# Reading a minibinder's interface with a polyketide cyclase

The target is a polyketide cyclase from Actinomycetes.

Target sequence: MPELVEQVEVDAPPEQVWAALVDWDRQGEWMLLTDVRAGAHDGQGVGGELAATTGVRLPGPLGGRRLGVLDTMLITGWEPPRRVDVRHTGRVVRGTGTFEVRPRDGGGSTFVWTEGLDLPLGALGRAGWPLVRPVMAAGVRLSLRRFAAYARAHPA

Starting minibinder: DDEVLLALEFFVMQEDPDTVLVFLVTIYRDKDGNIVIKVEVDYFLHFRTGKRLPIGKTYIIIFPADDQ

Co-folded model of the target and the binder:
Amino acid sequence: MPELVEQVEVDAPPEQVWAALVDWDRQGEWMLLTDVRAGAHDGQGVGGELAATTGVRLPGPLGGRRLGVLDTMLITGWEPPRRVDVRHTGRVVRGTGTFEVRPRDGGGSTFVWTEGLDLPLGALGRAGWPLVRPVMAAGVRLSLRRFAAYARAHPA
Amino acid sequence: DDEVLLALEFFVMQEDPDTVLVFLVTIYRDKDGNIVIKVEVDYFLHFRTGKRLPIGKTYIIIFPADDQ
Repeated sequence: MPELVEQVEVDAPPEQVWAALVDWDRQGEWMLLTDVRAGAHDGQGVGGELAATTGVRLPGPLGGRRLGVLDTMLITGWEPPRRVDVRHTGRVVRGTGTFEVRPRDGGGSTFVWTEGLDLPLGALGRAGWPLVRPVMAAGVRLSLRRFAAYARAHPA
Repeated sequence: DDEVLLALEFFVMQEDPDTVLVFLVTIYRDKDGNIVIKVEVDYFLHFRTGKRLPIGKTYIIIFPADDQ
């Protein structure tokens, strides 16, 4: 199972970082090319549901409508203000994800994003993954730099 | 029997941004060596409720092996 782990330091206490994280409808402000919507239970607590849509906005008469990849998730772990675990429930995007907020000595937090993706196992998907992984990792790292700013500014 | 080469689950956001049309695109090689693209237009998904309104239409495009 391919695993992606990336982290960023955030100059905000864990409770503020947590509040920023679980404000699910605002995740598009930091995740590249991605909107997130909360479903069941407003995405709060075990059994909460989230849907992430990563893609581009269509031009013309469909203007503003997004076309992209659907990633649906079920929250399987919920430990405020420290940790959210999800299971990716899509037909294609499957596996596990974790967001973790770790307190730092001297104040602030370390925010850790972990994905354990269970990729489509077709020959093309398997052969292409070594090329996709570095691009995905770079995108996650850039998104996390944006998260650090977003979380510092978030009204907790 | 068929060899799946790639599968992607796509969405198109509707006029209501909490609603998406969900479709699955599968590219596979069948037993005869043809490359087949299958598009399954599955349902509308409403994010807030999790409700799915089924559609259930399938479109198939075949690229015969001798044209590759």

Every structure here is predicted, and every ranking is computed from those structures rather than measured.

## The central strand pairing and nearby loops

The first mutant is F11R's double substitution, F11->R + F23->L. Binder F11, on strand 1, lies against target T53 and the stretch from R66 to L70, with a backbone hydrogen bond to G68. Binder F23, on strand 2, rests on target L67. This mutant ranks worse than the starting design, which remains the current lead. No reliable complex is predicted for it. Putting a charge where a ring was packed is a plausible cause, but the two edits can't be separated.

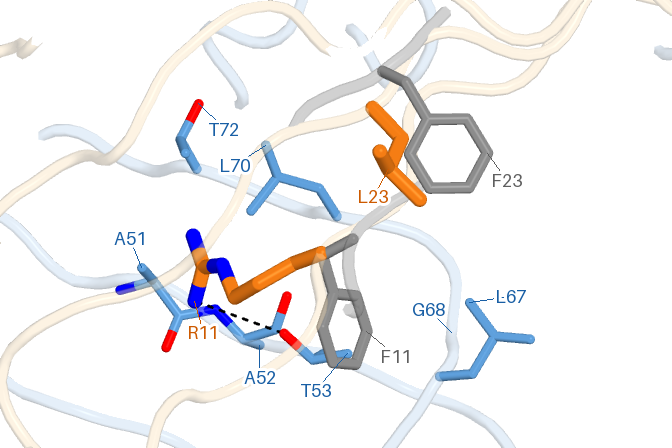
F11->R + F23->L, with old side chains in gray, new ones in orange, and target residues including T53, L67, G68 and L70 in blue. In every panel, a dashed line is a polar contact in that particular model; a bond that most other predictions lack is treated as absent in the text.

F11->L + R48->V swaps the same ring for a smaller hydrophobic group and also changes a binder loop. There, R48 forms a salt bridge with target D25, hydrogen bonds to the backbone of target A38, and sits near the like charge of target R37. The pair ranks worse, and its placement on the target is uncertain. Leucine may fill the ring's space poorly, the arginine's polar contacts may be missed, or both.

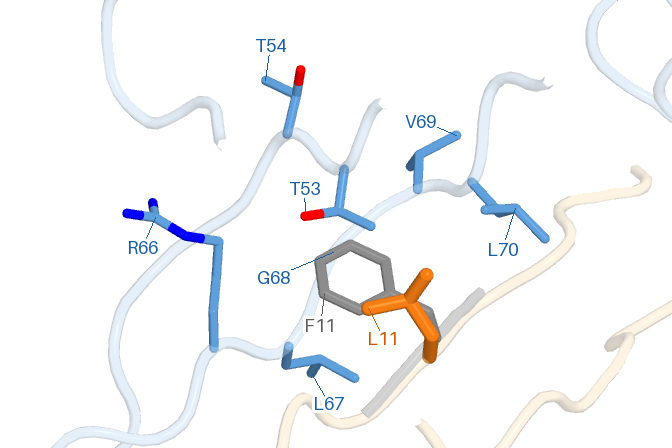
The F11->L edit beside target T53, T54 and R66 through L70.

On binder strand 3, L45->W enlarges a residue that only grazes target L70. The ranking is about the same, so the edit is left behind. Tryptophan does reach target L70 and T72, but extra contact in this spot seems to be worth little.

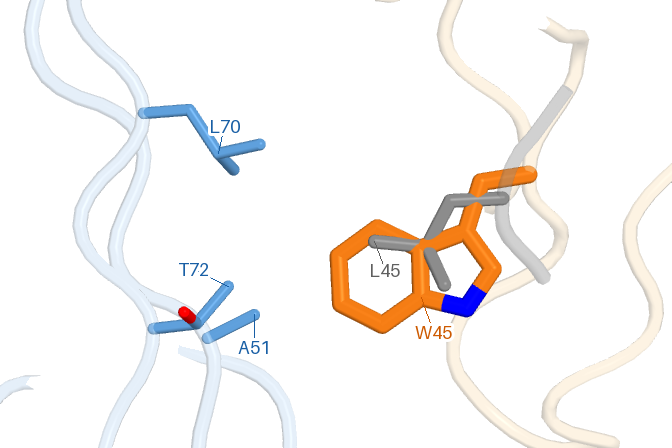
L45->W near target A51, L70 and T72.

P17->E puts an acid in a binder loop, where the proline makes only glancing contact with target R37. This one ranks level with the current lead. The glutamate just brushes target R57 and forms no salt bridge. Elsewhere, gains and losses may cancel: for example, binder Q14 picks up a hydrogen bond to target R65, while binder R48 loses its salt bridge with target D25.

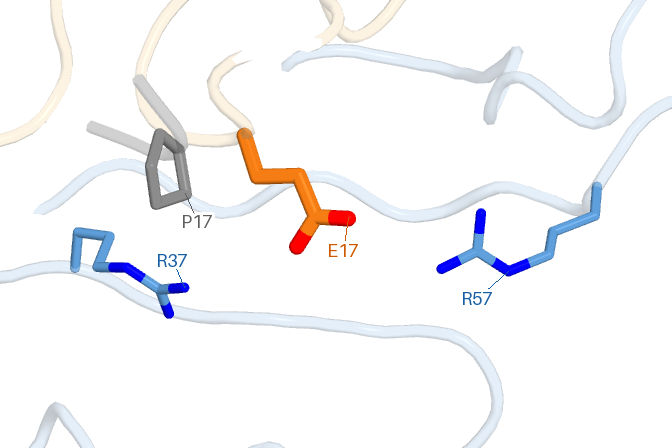
P17->E with target R37 and R57.

## Along binder strand 1

A7->I adds bulk to an alanine that hardly reaches target loop residues V92 and P120. The mutant ranks better and becomes the current lead, so I7 is carried forward. Isoleucine sits against target L121 and makes a backbone hydrogen bond with it, although the backbone bond from binder E9 to target L70 and the contact from binder M13 to target R65 drop out. Side chains branched at the beta carbon favor an extended backbone, so isoleucine probably helps hold the strand in shape for pairing with this loop.

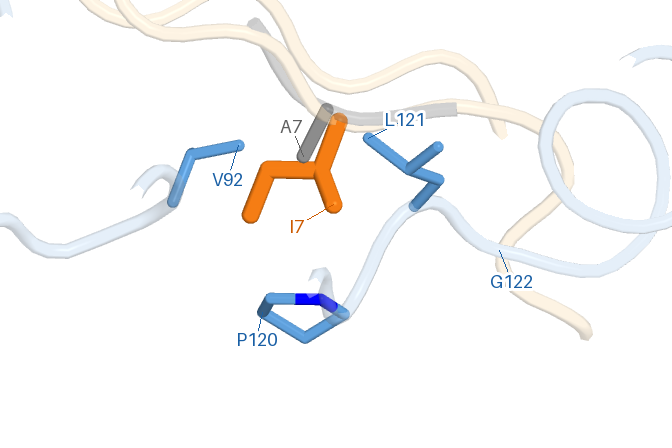
A7->I next to target V92, P120, L121 and G122.

F11->E changes the central phenylalanine alone. In the current lead, its ring covers target T53, T54 and R66 through L70. The result ranks worse. Glutamate keeps the backbone bond to target G68, hydrogen bonds to T53 and still touches L70, but the rest of the ring's packing is gone. Farther along the strand, binder L5 and I7 lose backbone bonds to target A123 and L121, though binder E9 regains its bond to target L70. A polar contact apparently can't replace broad nonpolar coverage, which also fits both double mutants that lack this ring.

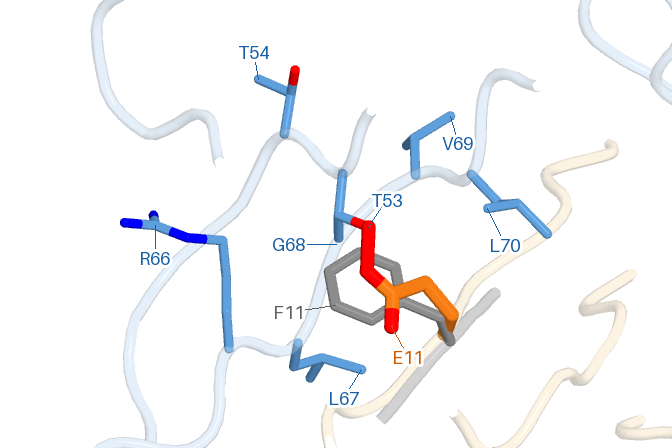
F11->E against target T53, T54 and R66 through L70.

Next door, V12->W replaces a valine that only skims target R66 and L67. The ranking hardly moves, and valine stays. Tryptophan leans on target R65, and binder M13 recovers its contact with that arginine. The added contacts don't explain why nothing is gained.

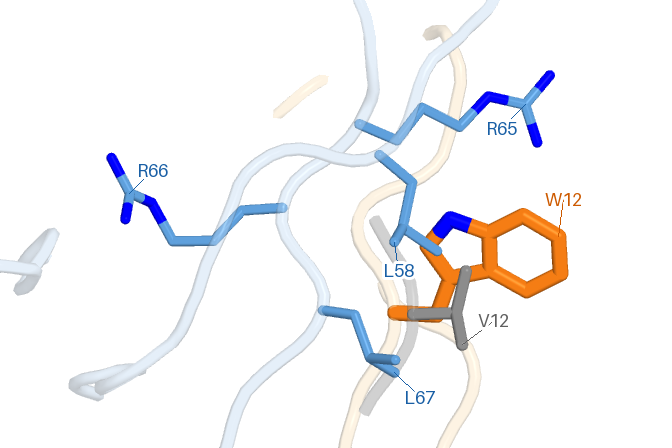
V12->W with target L58, R65, R66 and L67.

## Around target R91 and R37

D42->Y removes an acid on binder strand 3 that forms a salt bridge with target R91. It ranks about even with the current lead and isn't kept. Tyrosine has only faint contact with target L70 and R91, while binder I7 gains packing on target V92 and binder F10 on target L67. Either this salt bridge contributes little, as is common for exposed ion pairs, or the new packing makes up for it.

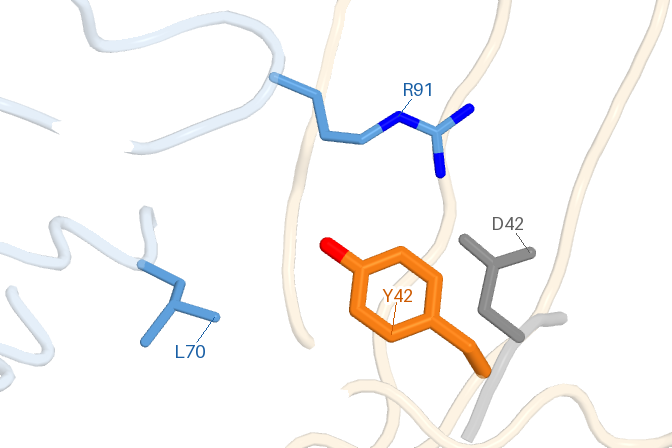
D42->Y beside target L70 and R91.

D18->Y makes the same swap in a binder loop, where the aspartate is paired with target R37. Again there is no real change in rank, and the current lead stands. Tyrosine now lies against R37, and binder R48 loses both its salt bridge with target D25 and its closeness to target R37. Aromatic rings can interact well with arginine, so one useful contact may have replaced another.

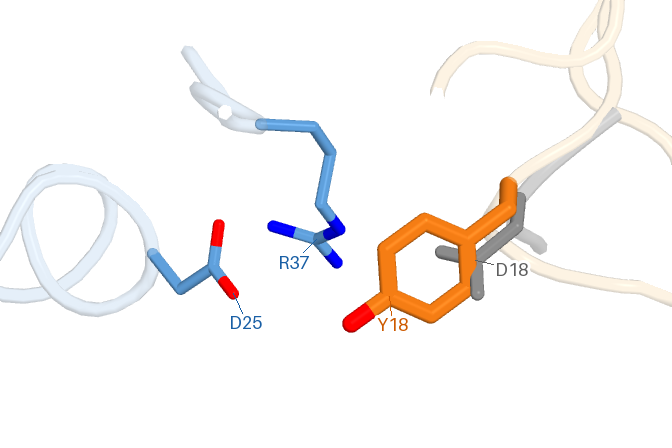
D18->Y with target D25 and R37.

D18->V gives that same partner of target R37 a short, branched side chain. This mutant ranks worse, with no dependable binding mode to inspect. Loss of charge alone is an unlikely explanation, since tyrosine is tolerated. Valine may suffer because it offers the arginine neither an acid nor a ring, or because it suits the loop's shape poorly.

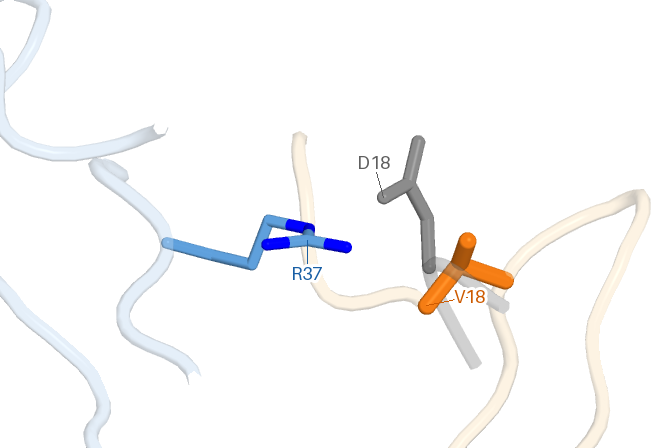
D18->V near target R37, with the mutant laid onto the earlier design's pose.

F11->L + L24->H combines the smaller side chain over target T53 and R66 through L70 with an edit on binder strand 2, where L24 rests against target R91. The combination ranks far worse, and the prediction can't place it with confidence. Histidine is more polar than leucine and may fit less well along the arginine's hydrocarbon stem. Both mutants containing F11->L fall behind, which casts suspicion on that edit, but neither tests it alone.

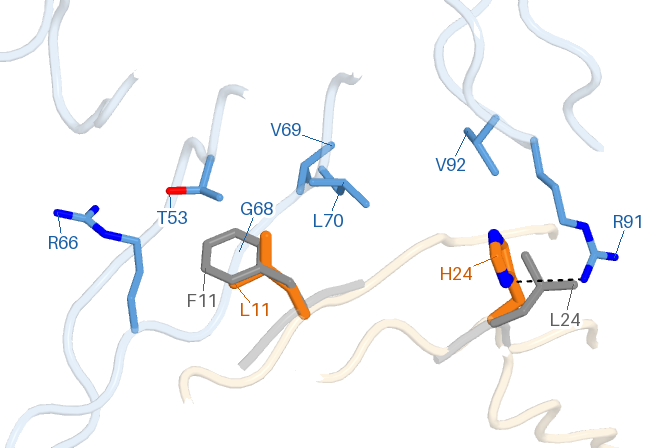
F11->L + L24->H among target residues including T53, G68, L70, R91 and V92.

## Strand 1 and the target loops

I7->V trims the binder residue that packs against target L121 and shares a backbone hydrogen bond with it. The two versions rank about equally, and isoleucine is retained. Valine loses the packing but keeps the hydrogen bond. Both residues are beta-branched, which supports the idea that their edge over alanine comes mainly from strand shape and backbone pairing.

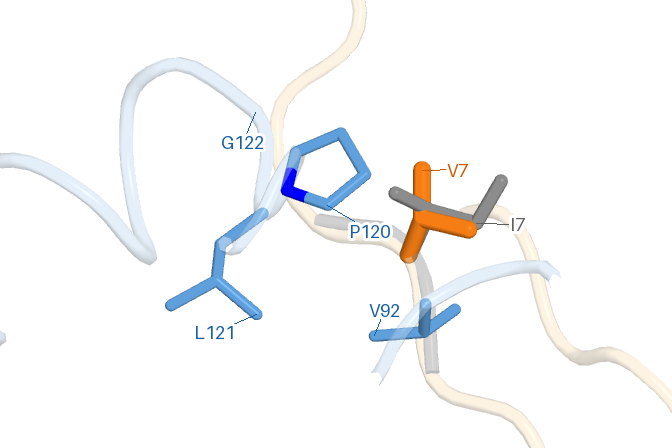
I7->V next to target V92, P120, L121 and G122.

F10->P alters a strand 1 residue that scarcely contacts target G68. It ranks far worse and yields no trustworthy complex. The likely problem is the backbone: proline has no amide hydrogen to donate, and its ring restricts the chain right beside the bond between binder F11 and target G68. A position with little side-chain contact can still be needed to keep a strand regular.

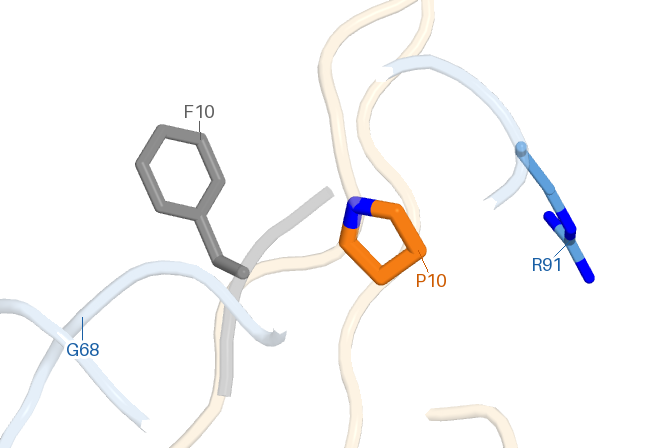
F10->P with target G68 and R91.

With E9->Y, the binder gives up a glutamate that lies against target R91 and V92 and forms a salt bridge with R91. The mutant ranks worse, and how it would dock is unclear. Losing the charge pair is a reasonable explanation, as is crowding by the ring. Tyrosine is tolerated in place of binder D42, which pairs with the same arginine, so these two salt bridges seem to differ in value.

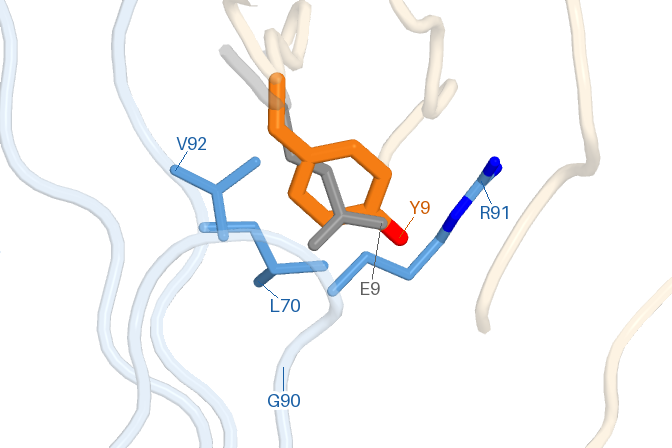
E9->Y beside target L70, G90, R91 and V92.

Near the start of strand 1, L5->G strips the side chain from a residue whose backbone hydrogen bonds to target A123, L124 and G125, a helical stretch. A worse ranking follows. Glycine stays only loosely in touch with L124 and G125, and the backbone bonds from binder V4 to target A123 and from binder I7 to target L121 disappear too. Glycine's flexibility probably lets this end of the strand fray, so even backbone contacts can depend on the choice of residue.

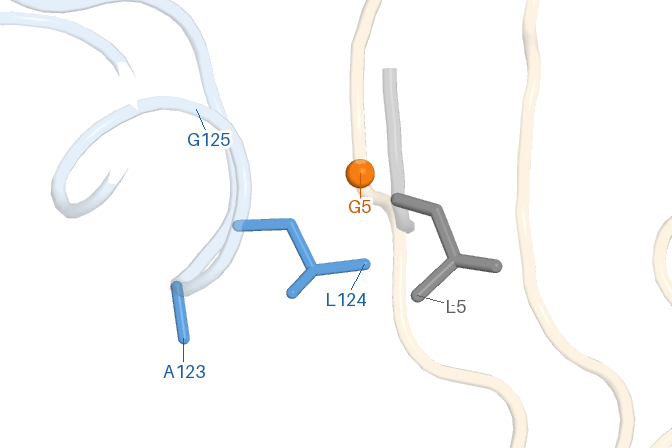
L5->G with target A123, L124 and G125.

E15->N neutralizes a binder loop residue that has a salt bridge with target R65. Its rank is essentially unchanged, and the edit is not carried on. Asparagine hydrogen bonds to the same arginine, so a neutral polar partner appears to be enough here.

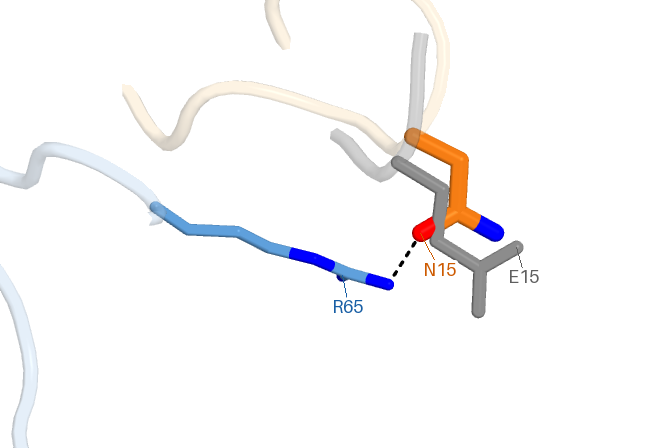
E15->N beside target R65.

E9->F returns to the glutamate that touches target V92 and pairs with target R91, now with a fully nonpolar ring. This ranks far worse than the current lead, and no convincing arrangement of the complex emerges. Both aromatic replacements lose ground, which suggests that the site prefers a flexible acid to a bulky ring. Tyrosine's hydroxyl might soften the loss, but there are no reliable contacts to check that against.

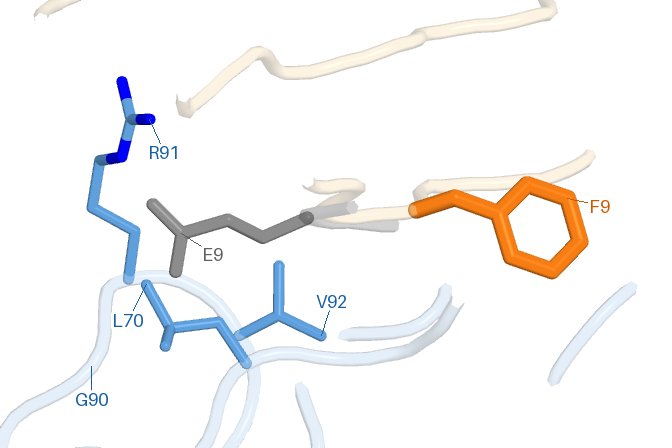
E9->F near target L70, G90, R91 and V92, with the mutant laid onto the earlier design's pose.

## The target surfaces at A51 and L58

F47->L shrinks a binder loop residue whose ring spans target R37, A51, T53 and L70. The mutant ranks far better and takes over as the current lead, carrying both I7 and L47. Leucine keeps the contacts with target R37 and A51 and gives up T53 and L70, so the contacts alone don't explain the gain. One possibility is relief of crowding, since binder F11 also uses those two target residues and a second ring may compete for the space.

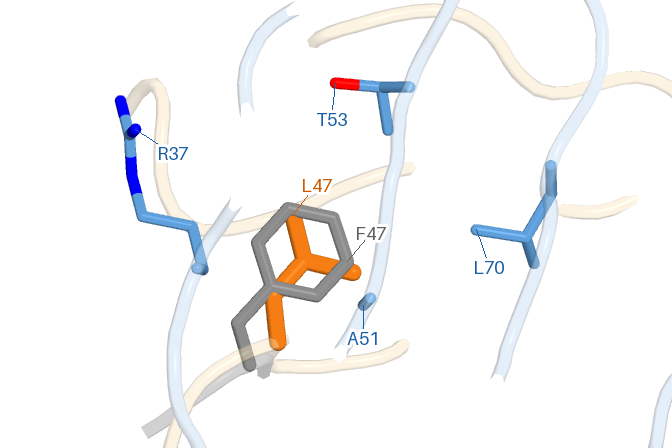
F47->L against target R37, A51, T53 and L70.

F10->L + V12->F edits both neighbors of binder F11. In the current lead, F10 only grazes target L67 and G68, and V12 is just within reach of target L58, R66 and L67. Together the edits rank better, and both are kept. Binder L10 settles on target G68 and V69, binder F12 covers target L58, R65 and L67, and binder E9 regains its backbone bond to target L70.

Side chains alternate along a strand, so positions 10 and 12 share the face opposite F11. Moving the ring along that face seems to match the target's shape more closely. Neither edit can claim the gain alone, and the neutral V12->W result, on an earlier lead, cautions against crediting bulk by itself.

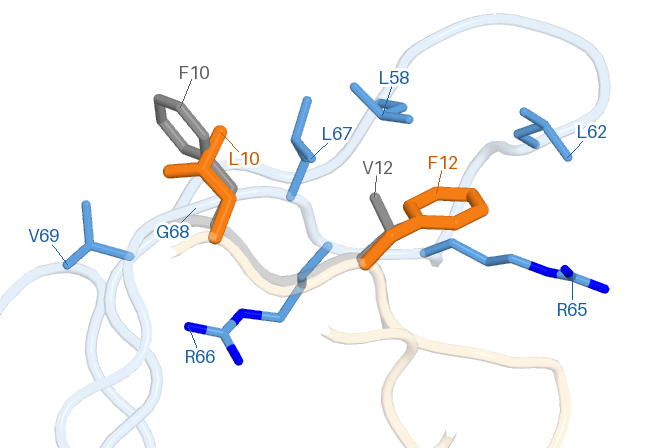
F10->L + V12->F with target L58, L62 and R65 through V69.

## The whole interface

The best design overall is A7->I + F10->L + V12->F + F47->L. It ranks far better than the starting design, and its interface is predicted with confidence.

Final sequence: DDEVLLILELFFMQEDPDTVLVFLVTIYRDKDGNIVIKVEVDYFLHLRTGKRLPIGKTYIIIFPADDQ

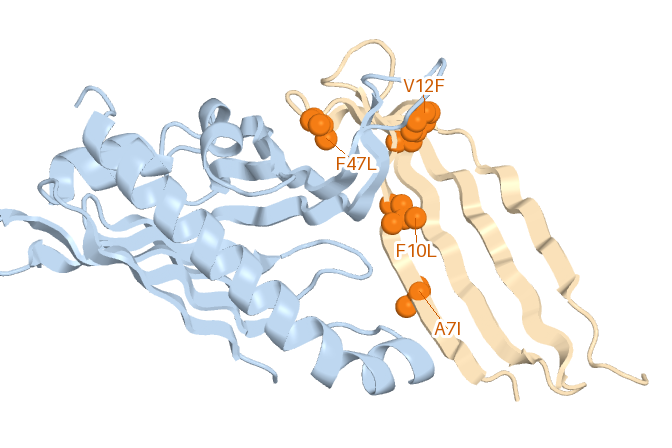
The final complex, with the target in pale blue, the binder in pale orange, and side chains that differ from the start as orange spheres.

The predictions favor a binder whose first strand makes backbone hydrogen bonds along its length. Binder E9, F11 and M13 pair with target L70, G68 and R66, while binder V4, L5 and I7 engage target L121, A123 and L124. That calls for residues that suit a strand, including a beta-branched one at position 7. Avoid glycine at 5 and proline at 10.

Among the binder's side chains, the predictions favor phenylalanine at 11, over target T53 and R66 through L70, and glutamate at 9, facing target R91. Avoid a charge at 11 or an aromatic ring at 9. Leucine at 10 and phenylalanine at 12 are preferred as a pair, and leucine is strongly preferred to phenylalanine at 47, against target R37 and A51. Binder position 18 accepts aspartate or tyrosine beside target R37 but does worse with valine.

There appears to be more freedom at binder positions 15, 17, 42 and 45, while the separate roles of binder F23, L24 and R48 remain unresolved. Across the series, predicted binding seems to depend more on a well-paired strand and side chains of the right size than on simply adding contact.